The target is a DUF4440 domain-containing protein.

Target sequence: METDNDKLQVLEVTRQLTLLLMIYKNVVEMNKILDPSFTLTHITGYVQSKEEWFSDIESERMKYYSCTEIKASVKIDGDKAIFVGQNLLDAQIWGTRNNWRLQQTMHLEKRNGKWIILKSVATTF

Starting nanobody (VHH), numbered sequentially like the target: DVQLQESGGGLVQAGGSLRLSCAASGSISSFPMMGWWRQAPGKEREFVARIIGGDDTRLADSVKGRFTISIDSAENTLALQMNRLKPEDTAVYYCFALADLVYWGQGTQVTVSS

Computed backbone of the complex, before any changes:
């Protein structure tokens, strides 16, 4: 069914971001699945631009070592989607290494048959 | 457990200045990020400023050029210097610190009269 296929595609792209691309610092491939105006909202509420986030990844002010997915869900509404994932993230964030318990809410839009991530909002769980 | 205590709030006339301080129970140099949020009556909380690593600062556009965020390592405090205050700066100001979780202070009231 079309909605089930869309759900799997959204899961694939969000997991590609969190379970692979971030860990390997592949900002080039990340840029292909992120909107030009993508933002990351941290658990402090600080909204980080894509450019600032990529800079922090490249400089290893943000370095991701592993990610364990606890839960994931997707809601599809036409060409829009909301992904909610709860992850245990082993990462160094601005000088502090921790196992962060993060719920990531991502908003996506389907463009030319591909799902693009518009923003990610992190909270704790 | 991290405890944060704000001080320095009060009533000030438009155009005036206030300096807020936030004392922390542990060494503030150990926090990846500290900062300030504010909440005016009937409004959602609004980001004001954050500092990373003691010297990398960012301020909200609404306060850029008027407010300065800094860390005083000798006093183990975070500071917010607020200059050229406007009535729209009236709010409860909350200190926050990122550690294993986000910790918040109790808030301090700033009231700017016209």
């Amino acid at each position: 069914m079309e909605t089930d296929n869309d759900k799997l595609q959204v899961l694939e792209v969000t997991r590609q971001l969190t379970l692979l691309l971030m860990i390997y610092k592949n900002v080039v491939e990340m840029n292909k699945i992120l909107d030009p105006s993508f933002t990351l909202t941290h658990i402090t509420g600080y909204v980080q631009s894509k450019e600032e986030w990529f800079s922090d990844i490249e400089s290893e002010r943000m370095k991701y070592y592993s990610c364990t997915e606890i839960k994931a869900s997707v809601k599809i509404d036409g060409d829009k989607a909301i992904f909610v994932g709860q992850n245990l993230l082993d990462a160094q964030i601005w000088g502090t290494r921790n196992n962060w318990r993060l719920q990531q809410t991502m908003h996506l839009e389907k463009r030319n048959g591909k799902w693009i991530i518009l923003k990610s909002v992190a909270t704790t769980f | 457990d991290v405890q944060l205590q704000e001080s320095g709030g009060g009533l000030v006339q438009a155009g005036g200045s206030l300096r807020l301080s936030c004392a922390a129970s542990g060494s503030i140099s150990s926090f990846p990020m500290m900062g300030w949020w504010r909440q005016a009556p009937g409004k959602e909380r609004e980001f004001v400023a954050r500092i990373i690593g003691g010297d990398d600062t960012r301020l909200a556009d609404s306060v850029k050029g008027r407010f300065t965020i800094s860390i005083d390592s000798a006093e183990n405090t975070l500071a917010l210097q607020m200059n050229r205050l406007k009535p729209e700066d009236t709010a409860v100001y909350y200190c926050f610190a990122l550690a294993d979780l986000v910790y918040w202070g109790q808030g301090t009231q700033v009231t700017v009269s016209s």

All structures and binding effects here are computed, based on how a structure prediction model judges the interface, and none is measured.

## Candidate 1

The starting nanobody is the first template, and it takes two CDR2 mutations, Arg50 to Lys and Asp56 to Ile. Arg50 hydrogen-bonds to and lies against target Tyr46 and forms a salt bridge with target Glu52, while Asp56 pairs with target Arg61.

The pair appears to impair predicted binding severely, so the template stays. No reliable pose emerges. Lysine lacks arginine's flat guanidinium group and isoleucine cannot form a salt bridge, so either could be responsible.

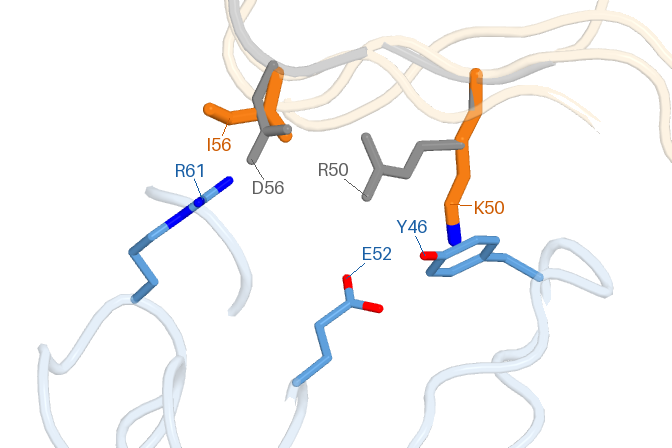
Arg50 to Lys and Asp56 to Ile, laid onto the earlier pose near target Tyr46, Glu52 and Arg61, with old side chains gray, new ones orange and target residues blue. Dashes in these pictures mark polar contacts in a single prediction; the description keeps to bonds found in a majority of the models.

## Candidate 2

In CDR3, Leu101 goes to Asp and Val102 to Ala. Leu101 has no consistent partner, and Val102 rests on target loop residues Ile43 and Thr44.

The predicted effect on binding is favorable, and this becomes the template. Asp101 touches and hydrogen-bonds to target Thr124, Ala102 keeps valine's partners, and nanobody Trp104 now reaches target Thr44. The new hydrogen bond may help, as may a closer fit around alanine.

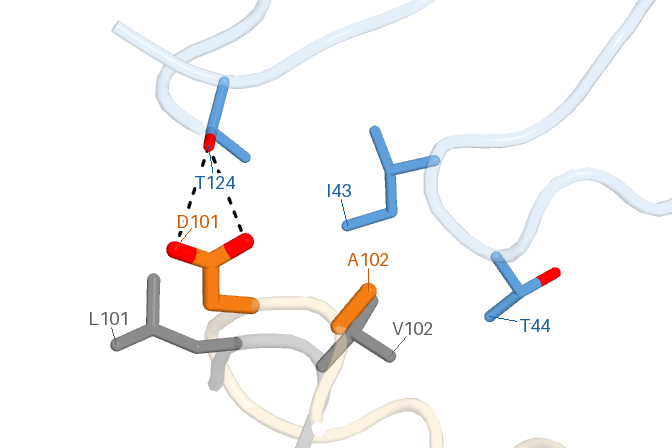
Leu101 to Asp and Val102 to Ala, with target Ile43, Thr44 and Thr124.

## Candidate 3

Next are Ser30 to Asn in CDR1 and Leu98 to Val in CDR3. Ser30 only grazes target Thr96, whereas Leu98 sits against target Ile43, Thr44 and Trp94.

Together they sharply weaken predicted binding and are dropped. The model cannot place the nanobody with confidence. I suspect position 98, since shorter, beta-branched valine may not span both target loops.

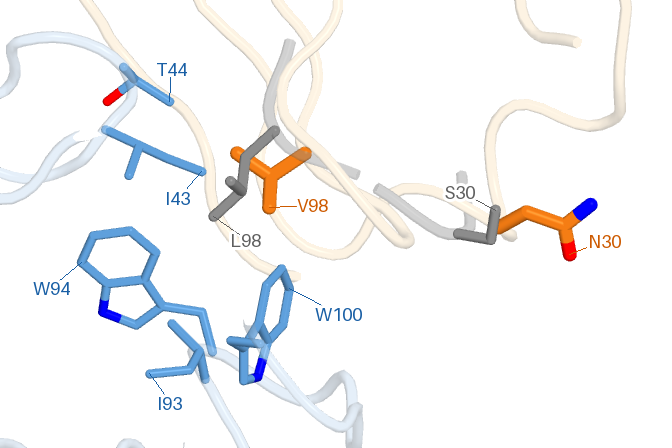
Ser30 to Asn and Leu98 to Val, with target Ile43, Thr44 and Trp94.

## Candidate 4

This candidate combines Arg50 to Leu with Asp101 to Ser. Arg50 engages target Tyr46 and Glu52, and Asp101 hydrogen-bonds to target Thr124.

Per the run, the combination appears to compromise predicted binding badly, and the template is retained. There is no dependable pose. Leucine offers neither charge nor hydrogen bonds, and serine may be too short to reach Thr124, so both ends of the interface could suffer.

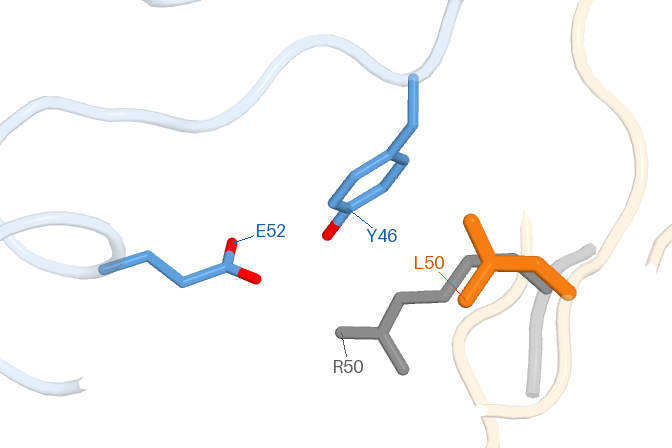
Arg50 to Leu, beside target Tyr46 and Glu52.

## Candidate 5

In CDR2, Ile52 goes to Leu and Asp56 to Tyr. Ile52 leans on target Trp94, and Asp56 makes the salt bridge to target Arg61.

These mutations appear to improve binding in the model, giving a new template. Leu52 stays on Trp94, and Tyr56 packs against Arg61. An aromatic ring can pair well with arginine, which may compensate for the lost salt bridge, though leucine could also account for the gain.

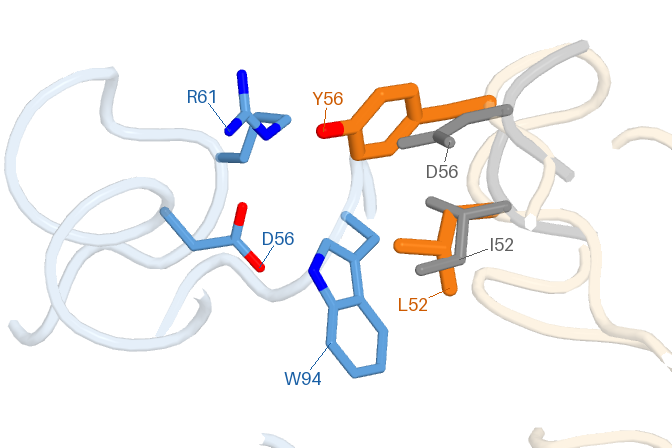
Ile52 to Leu and Asp56 to Tyr, with target Asp56, Arg61 and Trp94.

## Candidate 6

The same positions change again, Leu52 to Thr and Tyr56 to Asp. Leu52 contacts target Trp94, and Tyr56 contacts target Arg61.

The computed effect on binding is beneficial, and both are carried forward. Thr52 still touches Trp94, and nanobody Met33 adds target His42. Nanobody Asp56 regains its salt bridge despite sitting near the like-charged target Asp56. This design differs from candidate 2 only at position 52, so smaller, more polar threonine seems to suit Trp94 better than isoleucine.

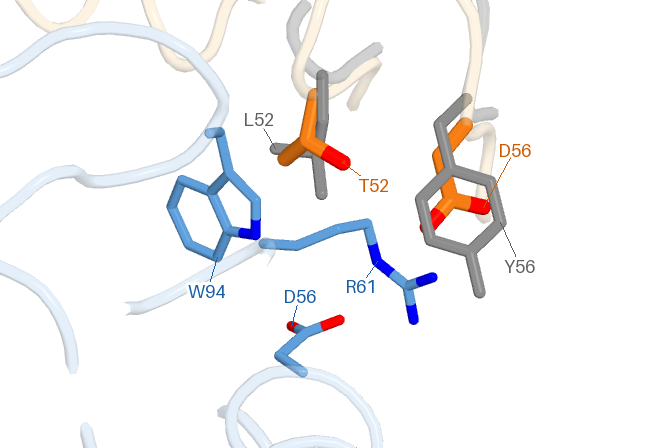
Leu52 to Thr and Tyr56 to Asp, with target Asp56, Arg61 and Trp94.

## Candidate 7

Met33 goes to Glu in CDR1, and Ala102 to Phe in CDR3. Met33 lies among target His42, Thr44, Tyr46 and Trp94, while Ala102 meets target Ile43 and Thr44.

The pair greatly weakens modelled binding and is discarded. No trustworthy complex forms. Glutamate would bury a charge among aromatic rings, and phenylalanine may not fit where alanine sits.

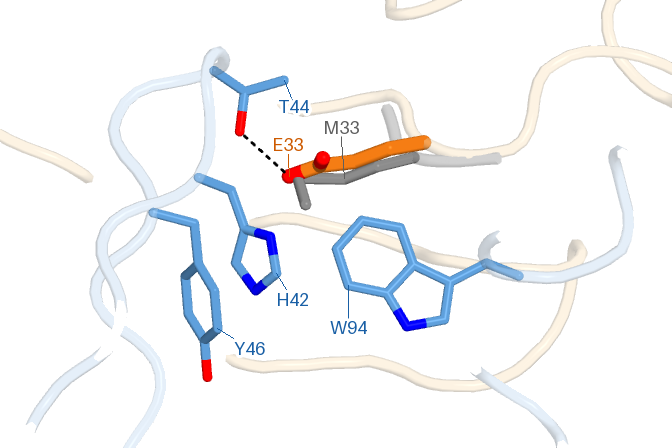
Met33 to Glu, among target His42, Thr44, Tyr46 and Trp94.

## Candidate 8

Here the mutations are Ser30 to Asp and Arg50 to Lys. Ser30 now makes a backbone hydrogen bond with target Thr96, and Arg50 still engages target Tyr46 and Glu52.

Per the run, predicted binding appears to suffer heavily, so the template holds. The pose is unresolved, as it is with Lys50 in candidate 1. Positive charge alone may be insufficient here, although lysine has a companion mutation both times.

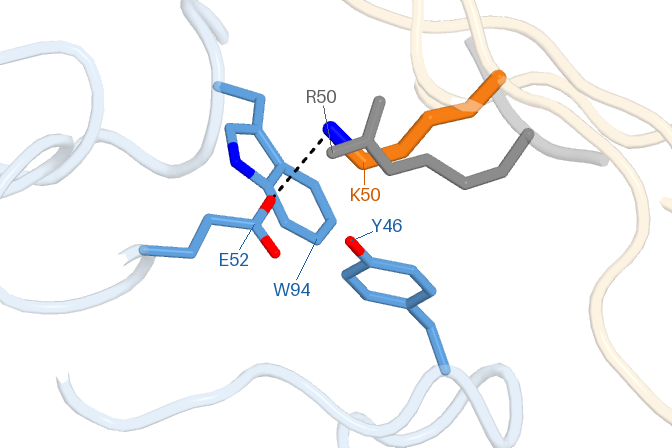
Arg50 to Lys, near target Tyr46, Glu52 and Trp94.

## Candidate 9

Ala102 to Leu is tried alone. The alanine methyl group sits against target Ile43 and Thr44.

The mutation appears to impair computed binding drastically and is not kept. With no credible pose and nothing else changed, the likely explanation is lack of room. Valine fits in the starting design, but leucine reaches farther, and the same crowding could apply to phenylalanine in candidate 7.

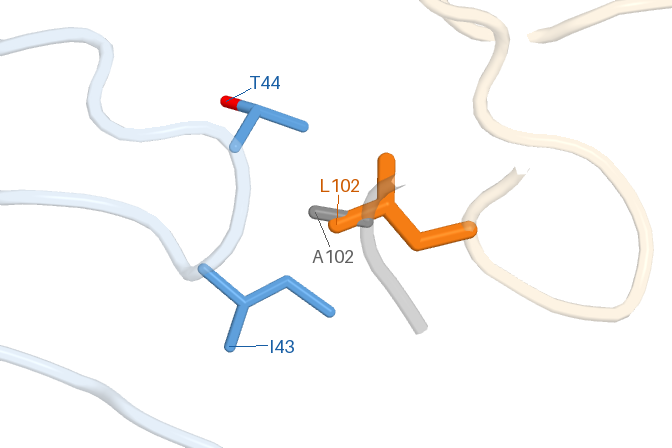
Ala102 to Leu, against target Ile43 and Thr44.

## Candidate 10

Met33 to Asn is another single mutation, at the residue touching target His42, Thr44, Tyr46 and Trp94.

Its predicted effect on binding is strongly detrimental, and Met33 stays. Asn33 merely brushes target Ile93, Trp94 and Thr96. The neighbors rearrange too: nanobody Pro32 leaves Trp94, Arg50 shifts its packing from Tyr46 to Trp94, and framework Trp37 meets Tyr46. A short polar amide probably cannot fill the space that methionine occupies between the target's rings.

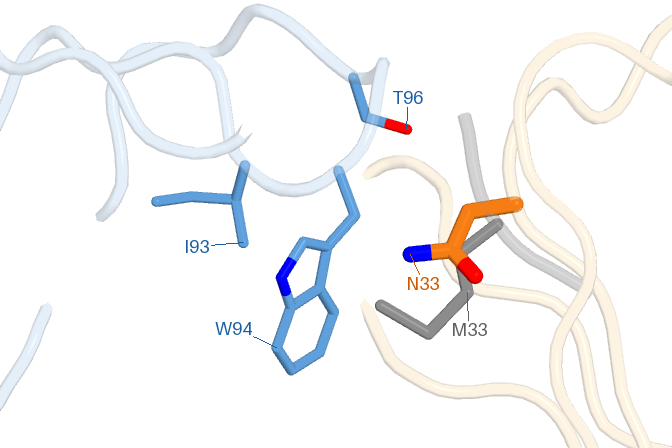
Met33 to Asn, with the old binder laid onto the new pose near target Ile93, Trp94 and Thr96.

## Candidate 11

Ser30 to Asn is paired with Ala99 to Phe in CDR3. Ser30 has its backbone hydrogen bond to target Thr96, and Ala99 only skims target Trp100.

The pair weakens predicted binding, leaving the template in place. Asn30 has no stable partner, and nanobody Met33 loses target His42. Phe99 still only skims Trp100, so the added ring seems to bring bulk without useful stacking.

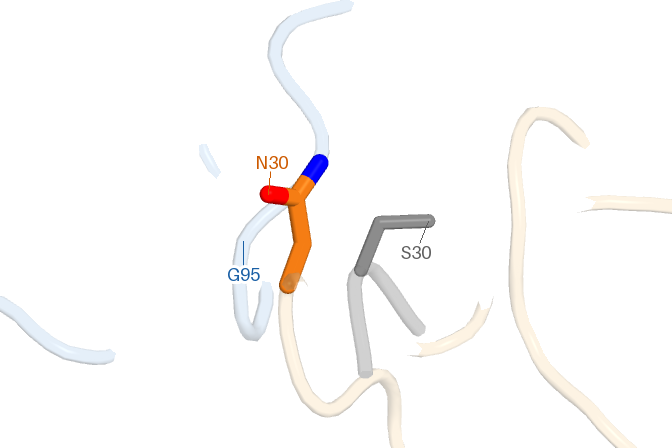
Ser30 to Asn, with the old binder laid onto the new pose near target Gly95.

## Candidate 12

Pro32 goes to Thr in CDR1, and Asp101 to Asn. Pro32 rests on target Trp94 and Thr96, while Asp101 hydrogen-bonds to target Thr124.

Per the run, these appear to compromise modelled binding severely, and neither is kept. Thr32 contacts target Ile93 and Trp94 and hydrogen-bonds to Thr96. Asn101 only grazes target Ile43 and Thr124, and nanobody Met33 loses target His42. Losing the Thr124 hydrogen bond or proline's rigidity may outweigh the new contacts.

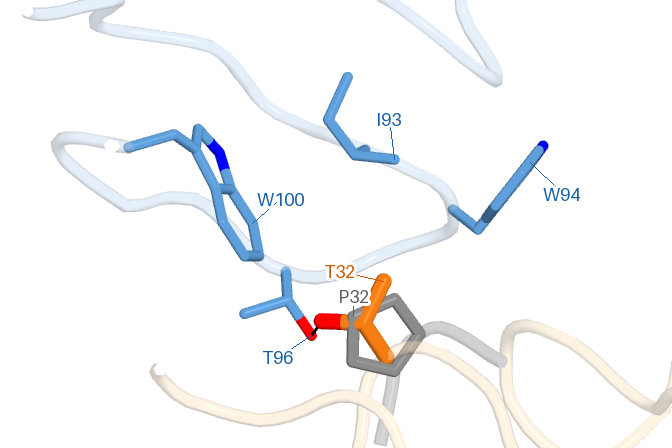
Pro32 to Thr, with target Ile93, Trp94, Thr96 and Trp100.

## Candidate 13

Pro32 to Thr now comes with Phe96 to Tyr in CDR3. Pro32 contacts target Trp94 and Thr96, and nanobody Phe96 lies against target Thr44.

The combination appears to impair predicted binding greatly, so the template is unchanged. Thr32 again reaches target Ile93 and hydrogen-bonds to target Thr96, Tyr96 stays on Thr44, and nanobody Arg58 gains a hydrogen bond to target Tyr46. However, Met33 loses target His42, Leu98 loses target Trp94, and Asp101 loses its hydrogen bond to target Thr124. Either mutation could be shifting the loops.

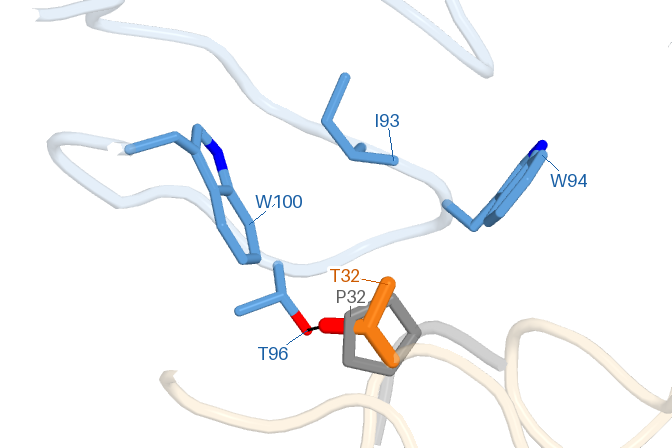
Pro32 to Thr, beside target Ile93, Trp94, Thr96 and Trp100.

## Candidate 14

The mutations are Thr52 to Ile and Ala102 to Asp. Thr52 touches target Trp94, and Ala102 touches target Ile43 and Thr44.

The computed effect on binding is highly unfavorable, and both are rejected. No convincing pose is found. This sequence is candidate 2 with only Asp102 added, which points to the aspartate. A carboxylate is probably unwelcome against Ile43, especially next to nanobody Asp101.

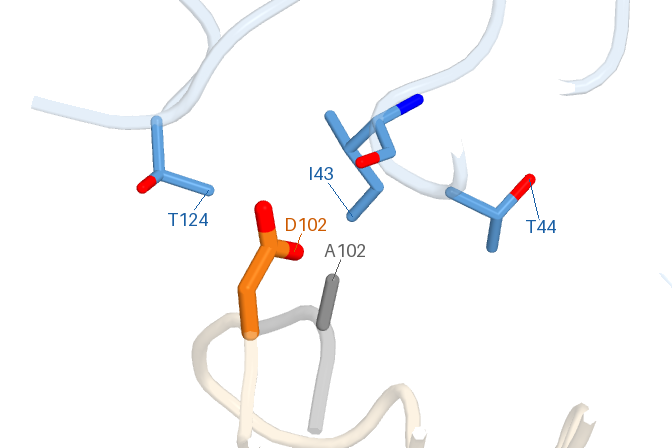
Ala102 to Asp, with target Ile43, Thr44 and Thr124.

## Candidate 15

Two CDR1 neighbors change, Pro32 to Ala and Met33 to Phe. Between them, the original residues cover target His42, Thr44, Tyr46, Trp94 and Thr96.

The pair markedly weakens predicted binding and is set aside. The model settles on no clear placement. Alanine may loosen the loop, while a rigid phenyl ring may not follow the contours that flexible methionine does.

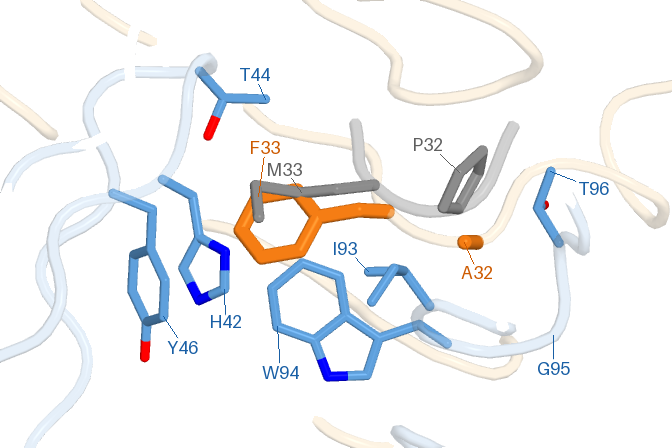
Pro32 to Ala and Met33 to Phe, with target His42, Thr44, Tyr46, Trp94 and Thr96.

## Candidate 16

Met33 to Phe is combined with Thr52 to Tyr. Both original residues touch target Trp94, and Met33 also reaches target His42, Thr44 and Tyr46.

Per the run, the pair appears to cut predicted binding steeply, and the template remains. Phe33 keeps only Tyr46 and Trp94, while Tyr52 spans Trp94 and target Arg61. Nanobody Leu98 picks up target Ile93, but Pro32 comes away from Trp94 and target Thr96. The added rings likely crowd Trp94 and displace CDR1.

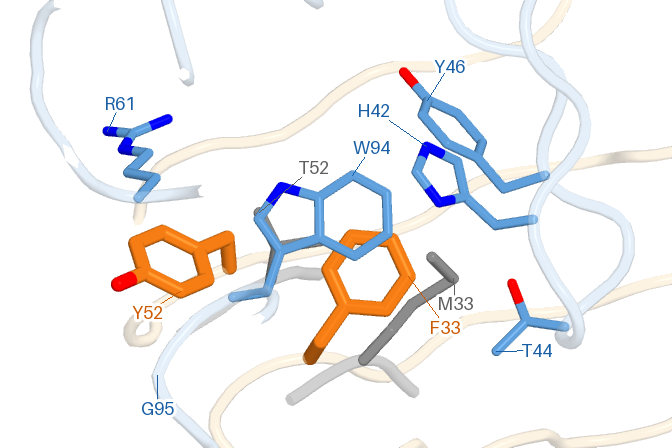
Met33 to Phe and Thr52 to Tyr, with target Thr44, Tyr46, Arg61 and Trp94.

## Candidate 17

Ser30 to Asn is tested by itself. Ser30 contacts target Thr96 through a backbone hydrogen bond.

The mutation appears to have essentially no effect on predicted binding, and the template keeps Ser30. Asn30 only brushes Thr96, and nanobody Asp101 loses its hydrogen bond to target Thr124, so neither bond looks essential. This also suggests that Val98 and Phe99 are the main problems in candidates 3 and 11, respectively.

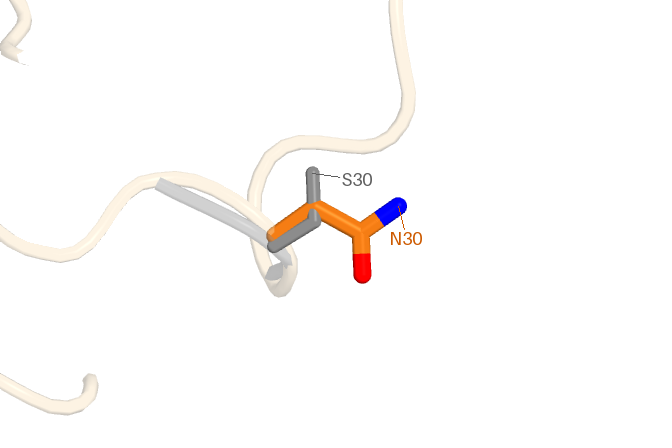
Ser30 to Asn, with no target residue close enough to be drawn.

## Candidate 18

Phe96 goes to Gln at the base of CDR3. The phenyl ring lies against target Thr44 but cannot form a conventional hydrogen bond.

The predicted effect on binding is favorable, making this the template. Gln96 keeps the packing and hydrogen-bonds to the Thr44 backbone. Nanobody Trp37 and Arg58 gain packing and a hydrogen bond, respectively, with target Tyr46, while Met33 loses target His42 and Ala102 loses target Ile43. A slim amide probably suits this loop backbone better than a ring does.

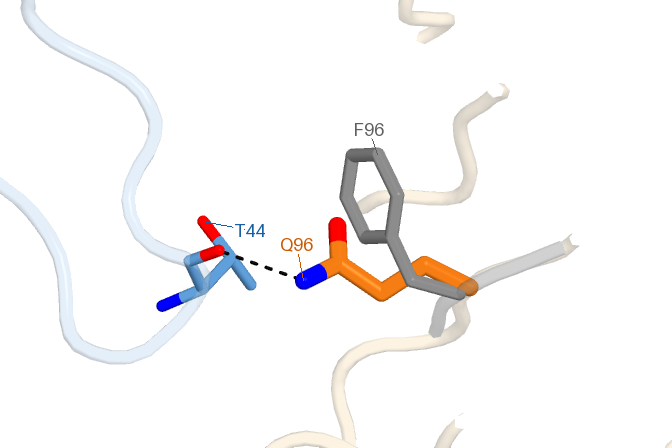
Phe96 to Gln, beside target Thr44.

## Candidate 19

Pro32 goes to Ser, and Gln96 to Arg. Pro32 sits on target Trp94 and Thr96, and Gln96 hydrogen-bonds to the backbone of target Thr44.

The pair weakens computed binding and is not adopted. Ser32 stays on Trp94 and hydrogen-bonds to target Thr96 and the Ile93 backbone, while Arg96 bonds to the backbone of target Ile43 and Thr44. Nanobody Ser30, Leu98 and Ala102 also gain contacts, but Asp101 leaves target Thr124 entirely. Contacts alone do not explain the decline, which may reflect a looser CDR1 or the added charge.

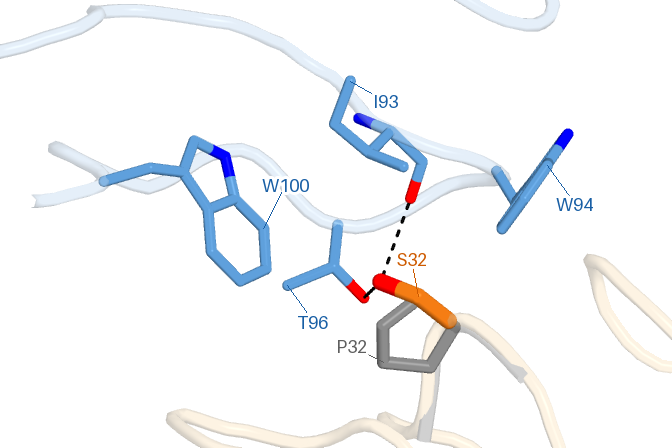
Pro32 to Ser, with target Ile93, Trp94, Thr96 and Trp100.

## What the predictions favor

Candidate 18 is the best overall, with a confidently modelled interface and far better predicted binding than the start. It carries Ile52 to Thr, Phe96 to Gln, Leu101 to Asp and Val102 to Ala.

Final sequence: DVQLQESGGGLVQAGGSLRLSCAASGSISSFPMMGWWRQAPGKEREFVARITGGDDTRLADSVKGRFTISIDSAENTLALQMNRLKPEDTAVYYCQALADDAYWGQGTQVTVSS

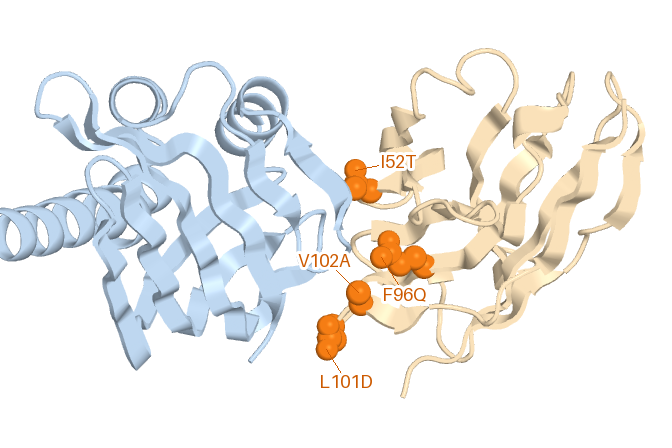
The final complex, with the target pale blue, the nanobody pale orange and side chains that differ from the start as orange spheres.

The predictions favor a flexible hydrophobic core, with nanobody Met33 and Leu98 bridging target Thr44 and Trp94, and Pro32 resting on Trp94. Target Tyr46 is covered by Met33, framework Trp37 and Phe47, and Arg50 and Arg58, both of which also form salt bridges with Glu52 on a target helix. Every candidate replacing Pro32, Met33, Arg50 or Leu98 fares worse, though only Met33 is changed alone.

Around that core, the model prefers small threonine at nanobody position 52, a neutral amide at 96 for the target's Thr44 backbone, and aspartate at 101 facing target Thr124. Position 102 needs something small and nonpolar. Aspartate at 56 pairs with target Arg61, although tyrosine is tolerated there, and position 30 accepts serine or asparagine.

The predictions argue against bulk or negative charge at 102, polar residues at 33, a large ring at 99 and extra aromatics crowding target Trp94. They also discourage trading Pro32 for extra hydrogen bonds, since shape and fit appear to matter more here than added contacts.